# Exploring nanobody mutations against an Arcticibacter lipoprotein

The surface this nanobody covers is made mostly of β-strands, with hydrophobic side chains lying among charged ones. It belongs to a lipoprotein from Arcticibacter, and the sequence shown may be just one domain of that protein.

Target sequence: MNKSIYFLLLILFLFSGCYDKKKEQLLRKKEIELAQKEQQLILKEKTLQIKEQELTDRVKRLDSTQINPADTAIHIEALVGTWYARMTCIEASCPGSAIGDTKNEQWEIAYQNNVLLVKATVRGKLVRVYSGISTSRAIELAARPSVDQADASTRMLVRLQQNTSGKLMGSREIIRASDCKIIYALELSK

Starting nanobody: EVQLQASGGGFVQPGGSLRLSCAASGAPLSSYSVGWFRQAPGKEREFVSAIMSGASGKHYYADSVKGRFTISRDNSKNTVYLQMNSLRAEDTATYYCAWWGRDSSGNLLLYWGQGTQVTVSS

A model of the two together, with the target as the first chain:
């Protein structure tokens, strides 16, 4: 389709700079869309893993006296719902991040069985899925890297505690394979 | 358990100076990175300044305060300071100190102090 007539190649030479910039923008947009789809797939996989574990645990309870999973985690109803997450970078040894940078996300927090699931969205688009537990001392969450990302060893860890005003306060840490780190001070409010 | 006490706030005229202090108990300051944040009425909390843990101890400042504010630490008093000079009305806020570092298990711990009010008004 792009090569019908060579007479037009001289005219197309004048547009090559604009074409290159549009192509670069399109590639960046596709990269963002792929990352979003990867997070949706991670959510589906995690949901299925939790359902599979629930079925396995039910079979074990029917067979014998079993270990109660709730002994290590507690249900905190006040965590469930929609939160506004504000993140401020407080440490950065990785390129592309600077101390003082801010990010805002909407976090939907829910339980599936005894597992705490968090869907982080920006302008309605899923950007990250966290999973973890809530205990009497802290809320601990992790996000796994996408399996088709080049840096599969990247980890995202969240630790939060509820303060007296009903906010959740803590940190989000990103650890990359190169051992560089990015730490955000994290505040959630409803 | 780590506890942080921020102090040194008050009323000051534009162009004046204040020194904020944040004293810690329960852990040595030398093991932690420390920082200051502020929140004005009706605004979100924002970063002001930080000093990283370790021997190199890098200092960081928000653009709005560079050249006017200086962060420092005194490990012998387990206290971090924020010297605020050439104060402006827009510096009016509640100032919070924060300390962060790792425990022996590698968990990242972040502590917040109580706020101290700074009011810059003629």
């Amino acid at each position: 389709m792009n090569k019908s007539i060579y007479f037009l190649l001289l005219i197309l030479f004048l547009f090559s700079g604009c074409y290159d910039k549009k192509k670069e923008q399109l590639l960046r947009k596709k990269e963002i869309e792929l990352a979003q789809k990867e997070q949706q797939l991670i959510l589906k996989e995690k949901t299925l893993q939790i359902k599979e574990q629930e079925l396995t645990d039910r079979v074990k309870r029917l067979d014998s006296t079993q270990i109660n999973p709730a002994d290590t985690a507690i249900h905190i109803e006040a965590l469930v719902g929609t939160w506004y997450a504000r993140m401020t970078c407080i440490e950065a040894s990785c390129p592309g991040s600077a101390i003082g940078d801010t990010k805002n996300e909407q976090w939907e927090i829910a339980y599936q069985n005894n597992v705490l699931l968090v869907k982080a969205t920006v302008r309605g688009k899923l950007v990250r899925v966290y999973s973890g537990i809530s205990t009497s001392r802290a809320i601990e969450l992790a996000a796994r890297p996408s399996v088709d990302q080049a840096d599969a060893s990247t980890r995202m860890l969240v630790r939060l505690q509820q303060n007296t005003s009903g906010k959740l306060m803590g940190s989000r840490e990103i650890i990359r394979a190169s051992d560089c780190k990015i730490i955000y001070a994290l505040e959630l409010s409803k | 358990e780590v506890q942080l006490q921020a102090s040194g706030g008050g009323f000051v005229q534009p162009g004046g100076s204040l020194r904020l202090s944040c004293a810690a108990s329960g852990a040595p300051l030398s093991s932690y990175s420390v920082g200051w944040f502020r929140q004005a009425p009706g605004k979100e909390r924002e970063f002001v300044s930080a000093i990283m843990s370790g021997a190199s101890g890098k200092h960081y400042y928000a653009d709005s305060v560079k050249g006017r504010f200086t962060i420092s630490r005194d490990n012998s008093k387990n206290t971090v300071y924020l010297q605020m000079n050439s104060l402006r009305a827009e510096d009016t806020a509640t100032y919070y100190c924060a300390w962060w570092g790792r425990d022996s298990s590698g968990n990242l711990l972040l502590y917040w102090g109580q706020g101290t009010q700074v009011t810059v008004s003629s």

Residues are numbered sequentially along each chain, without an antibody numbering scheme. All structures here are computed predictions, and every outcome is an assessment of the modelled interface rather than a measurement. Each mutant is made from, and compared with, the current lead, which at first is the starting nanobody.

## W100F

Q: Can phenylalanine stand in for the tryptophan at position 100 of the binder's CDR3?

A: W100F is strongly disfavored by the calculation. W100 rests against the target's I90 and E91 and hydrogen bonds to E91, whereas the mutant cannot be placed reliably on the target. Phenylalanine is smaller and lacks the indole NH, and either loss could matter.

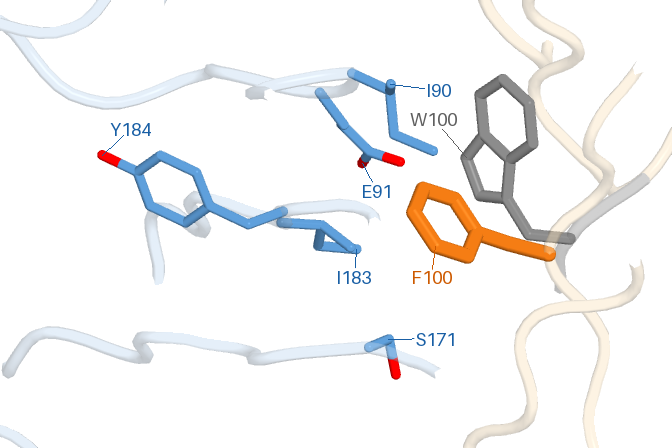
W100F near target I90, E91 and I183, with the old side chain gray, the new one orange and target residues blue. Dashes in these pictures mark polar contacts in a single prediction; only those that persist from model to model count as bonds in the text.

## M52Y

Q: What happens when M52, in the binder's CDR2, becomes tyrosine?

A: The calculation rates M52Y about level with the current lead, so methionine stays. M52 touches the target's E91. Tyrosine keeps that contact, reaches I90 and I99, and hydrogen bonds to the I90 backbone. Elsewhere, binder F37 loses touch with target T88, and binder W100 no longer rests against E91, so gains and losses may cancel.

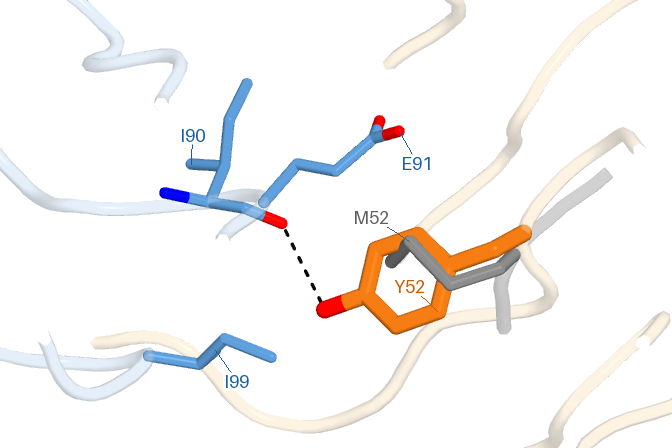
M52Y with target I90, E91 and I99.

## L108K

Q: How does lysine fare in place of the binder's CDR3 leucine L108?

A: The calculation disfavors L108K by a wide margin. Leucine lies against the target's S171 and I183, but with lysine no dependable binding arrangement emerges. A charged group is probably a poor cover for the hydrophobic side chain of I183.

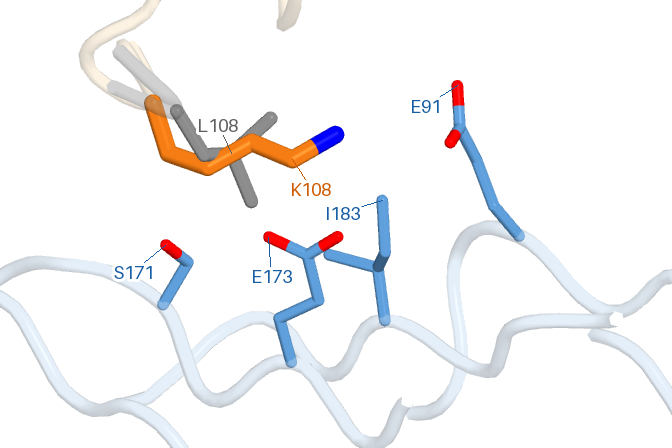
L108K with target E91, S171, E173 and I183.

## L108G

Q: And if L108 becomes glycine?

A: L108G is also heavily disfavored, and the model cannot settle on a complex. Glycine has no side chain to lay against the target's S171 and I183, and it may make the loop more flexible. Charge is therefore unlikely to be the only concern here: the leucine itself seems to contribute.

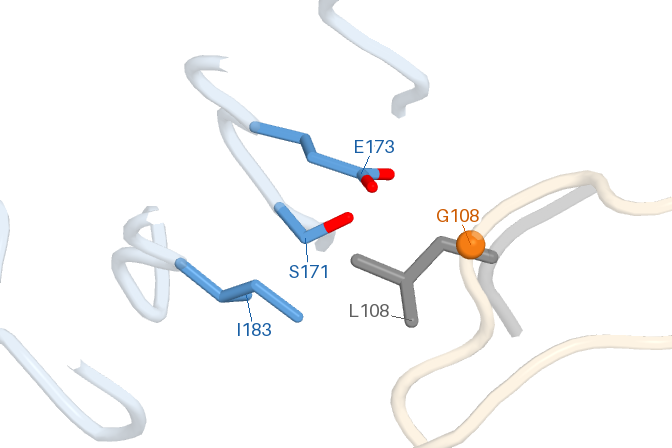
L108G with target S171, E173 and I183.

## R102T

Q: What does replacing the binder's CDR3 arginine R102 with threonine do?

A: R102T is sharply disfavored by the calculation. R102 forms a salt bridge with the target's E173, although it also sits near the positive K181. With short, uncharged threonine, the nanobody's placement becomes uncertain. The salt bridge appears to be worth more than any relief from repulsion by K181.

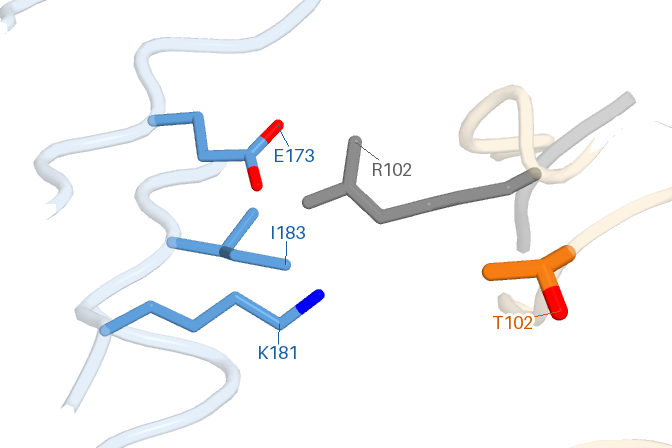
R102T with target E173, K181 and I183.

## V34A

Q: What follows from trimming V34, in the binder's CDR1, to alanine?

A: The calculation favors V34A, and this mutant becomes the current lead. Neither valine nor alanine makes a lasting contact with the target, so the contacts do not explain the gain. This position usually points into a nanobody's core, and a smaller residue might let nearby loops settle differently, but that is conjecture.

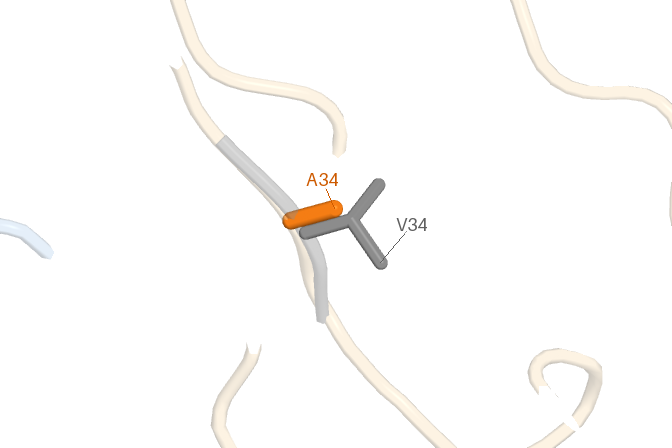
V34A, with no target residue close enough to be drawn.

## L110E

Q: How is glutamate received in place of L110 in the binder's CDR3?

A: L110E is strongly disfavored. In the current lead, leucine nestles against the target's G170 and A185, while the mutant yields no trustworthy complex. Glycine and alanine offer a carboxylate no countercharge, so giving up water to sit there is probably costly.

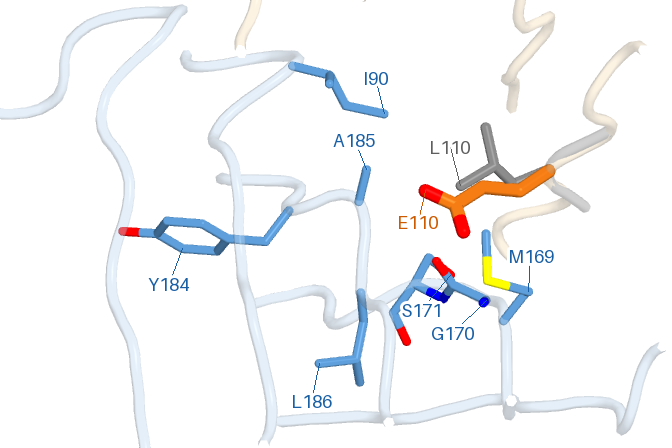
L110E overlaid on the earlier design's pose, with target M169, G170, S171 and A185.

## N107K

Q: What is the effect of turning the binder's CDR3 asparagine N107 into lysine?

A: N107K is favored by the calculation and joins V34A in the current lead. Asparagine has no consistent contact with the target, whereas lysine lies against the target's R159. This brings positive charges together, which would normally be a drawback. Contact along the lysine's hydrocarbon stem may outweigh the repulsion, though the contacts explain the gain only in part.

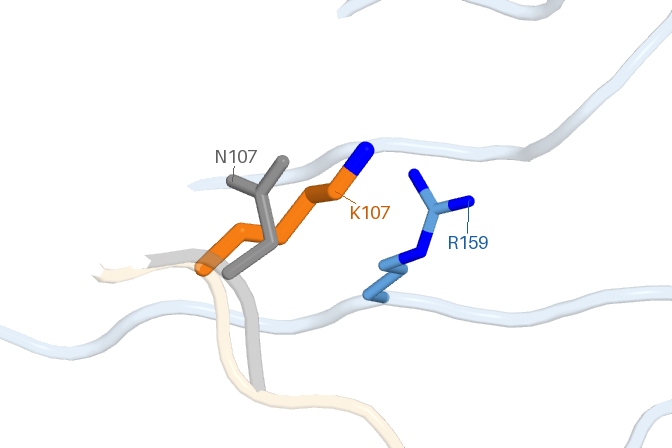
N107K with target R159.

## R102I

Q: How does hydrophobic isoleucine do at binder position 102?

A: The calculation weighs heavily against R102I. The arginine's salt bridge to the target's E173 disappears, and isoleucine only grazes E173 and K181. Like threonine, it seems to lack both the reach and the charge for this spot.

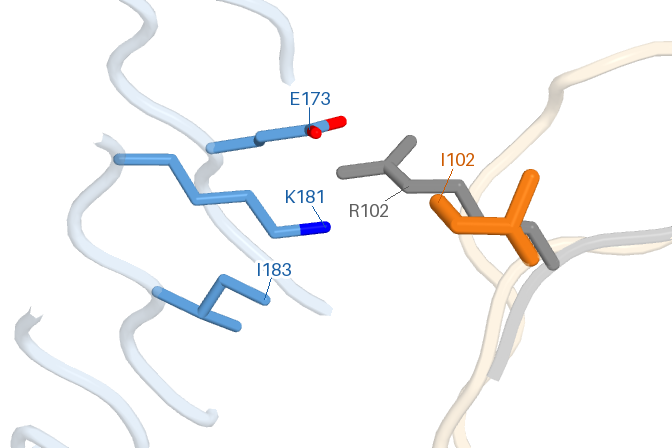
R102I with target E173, K181 and I183.

## L108F

Q: What about an aromatic ring, phenylalanine, at binder position 108?

A: L108F is neither favored nor disfavored, and leucine is retained. In the current lead, L108 touches the target's E173 and I183. Phenylalanine keeps I183 and meets I90 and S171 instead of E173. Binder W100 gains contact with target E91, but binder F37 loses I90 and binder L110 loses G170. The position appears to accept another bulky hydrophobic residue, with no net benefit from the rearrangement.

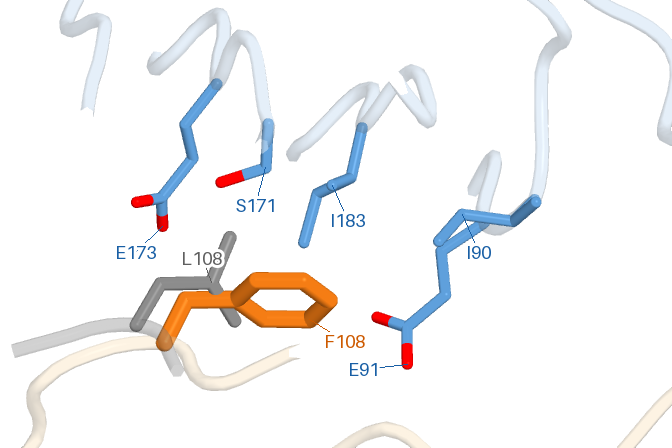
L108F with target I90, S171, E173 and I183.

## L109F

Q: How does the same swap work next door, at the binder's L109?

A: L109F leaves the calculated outcome essentially unchanged and is not carried forward. Leucine just brushes the target's R159, while phenylalanine lies against it, and binder K107 gains a salt bridge with target E140. Aromatic rings often pair well with arginine, but these additions bring no evident advantage.

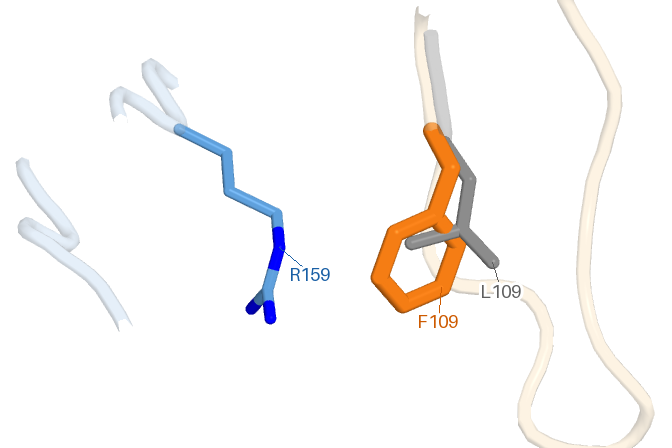
L109F with target R159.

## L110E revisited

Q: How does glutamate at binder position 110 fare when introduced into the present sequence?

A: Once more, L110E is strongly disfavored by the calculation. The leucine that covers the target's G170 and A185 is gone, and the nanobody again has no reliable placement. Adding N107K does not rescue it, which fits a local mismatch between a charge and a largely nonpolar patch.

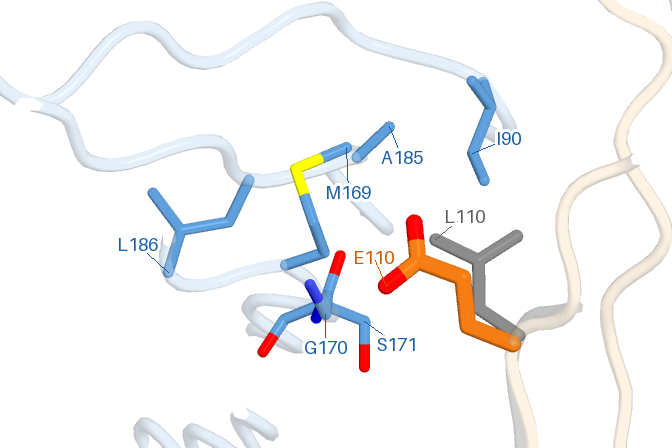
L110E overlaid on the earlier design's pose, with target I90, G170, S171 and A185.

## W100Q

Q: What happens with polar glutamine in place of the binder's W100?

A: W100Q is disfavored by a large margin. Tryptophan in the current lead touches the target's I90 and hydrogen bonds to E91, while the glutamine mutant gives no credible complex. Glutamine can donate a hydrogen bond but has no broad ring to cover I90, which suggests that a donor alone is not enough.

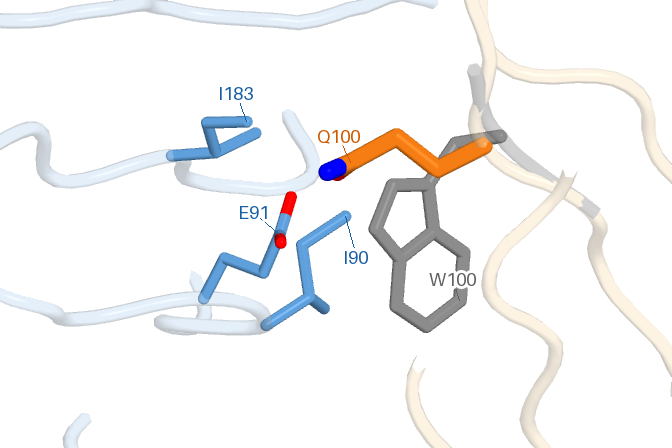
W100Q overlaid on the earlier design's pose, with target I90, E91 and I183.

## L110T

Q: How does small, uncharged threonine do at binder position 110?

A: The calculation strongly disfavors L110T. Threonine keeps the leucine's contact with target G170 and adds a hydrogen bond to S171, but it loses A185. Binder K107 also gains the salt bridge to target E140. Taken with the glutamate results, this suggests that the site needs leucine's hydrophobic bulk, and that new polar contacts do not replace it.

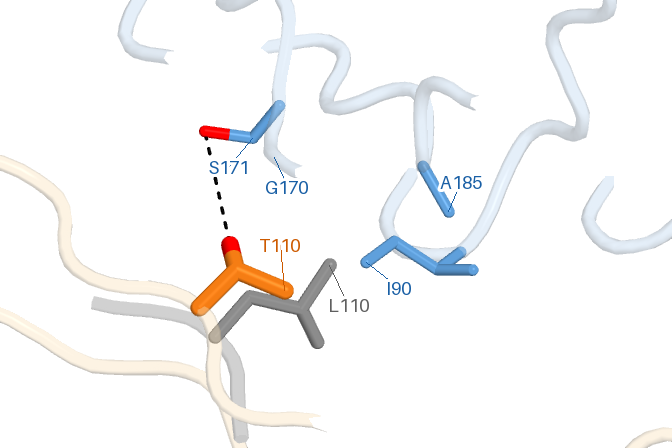
L110T with target I90, G170, S171 and A185.

## R102Q

Q: What does glutamine do in place of the binder's R102?

A: R102Q is disfavored, though less severely than the threonine and isoleucine mutants. The salt bridge is lost, and glutamine makes only glancing contact with the target's E173 and K181. Its longer polar side chain may suit these charged surroundings somewhat better, but every replacement tried here gives up the positive charge and falls behind.

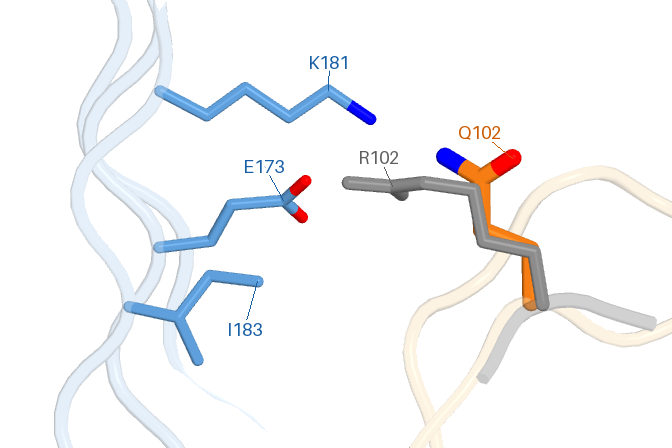
R102Q with target E173, K181 and I183.

## W100L

Q: And what does leucine do at binder position 100?

A: W100L is heavily disfavored by the calculation. Leucine touches the target's I90, E91 and I183, but cannot form tryptophan's hydrogen bond to E91. Binder L110 also gains contact with I90, and binder K107 pairs with target E140, yet neither compensates. Together with phenylalanine and glutamine, this points to a site that needs both a large nonpolar surface and a hydrogen bond donor.

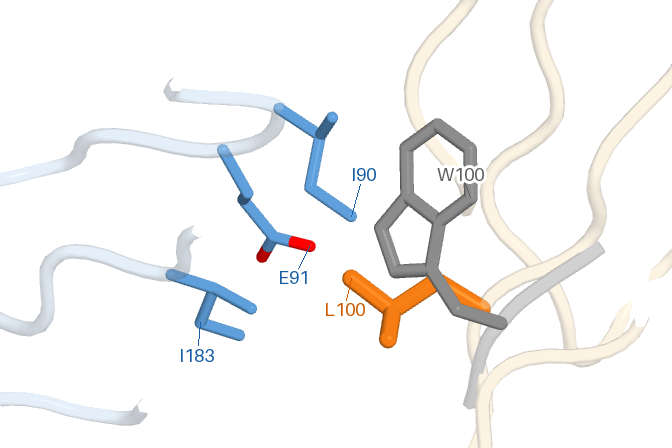
W100L with target I90, E91 and I183.

## L108E

Q: How does a negative charge, glutamate, fare at binder position 108?

A: The calculation comes down strongly against L108E. Glutamate still touches the target's I183, as leucine does, but its charge lands near the target's E91 and E173, where repulsion is likely. Binder K107 also trades its contact with R159 for a salt bridge with E140. Since lysine and glycine fare badly too, the common thread seems to be loss of a bulky hydrophobic side chain.

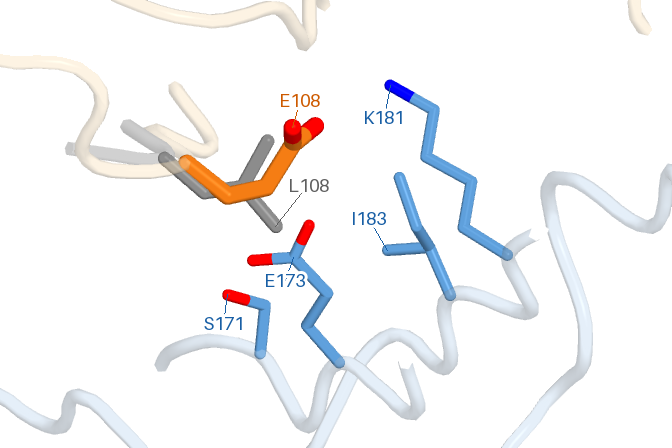
L108E with target S171, E173, K181 and I183.

## The resulting design

The best design carries V34A and N107K. The calculation strongly favors it over the starting nanobody, and its interface is predicted with confidence.

Final nanobody: EVQLQASGGGFVQPGGSLRLSCAASGAPLSSYSAGWFRQAPGKEREFVSAIMSGASGKHYYADSVKGRFTISRDNSKNTVYLQMNSLRAEDTATYYCAWWGRDSSGKLLLYWGQGTQVTVSS

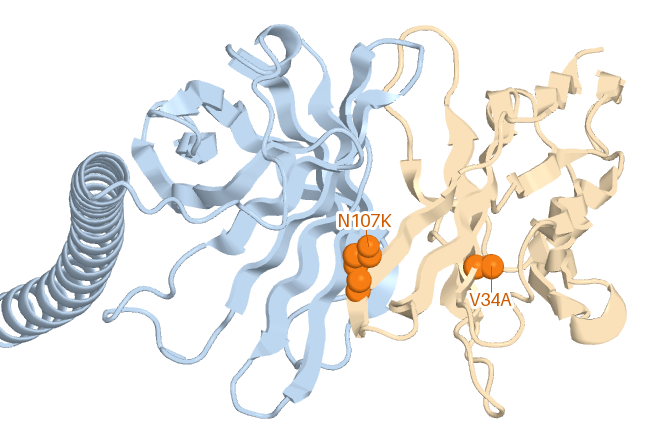
The whole final complex, with the target pale blue, the binder pale orange and the side chains that differ from the start as orange spheres.

## What this target wants from a binder

The predictions favor a CDR3 with tryptophan at 100, covering target I90 and hydrogen bonding to E91, and arginine at 102, pairing with target E173. They favor a bulky hydrophobic residue at 108 against target I183, either leucine or phenylalanine, and leucine at 110 over target G170 and A185.

The binder's framework supplies much of the remaining modelled interface, although no mutant tests it. F37 meets target T88 and I90, F47 and Y60 lie against I99, and W112 rests on M169. E44 and R45 form salt bridges with target R86 and E187, respectively.

Beyond these positions, the predictions favor alanine at binder position 34 and lysine at 107, for reasons that remain uncertain, and they tolerate aromatic residues at 52 and 109. They argue against shrinking W100, removing the charge of R102, placing glycine or a charge at 108, or putting a polar residue at 110, even when the mutation creates new contacts.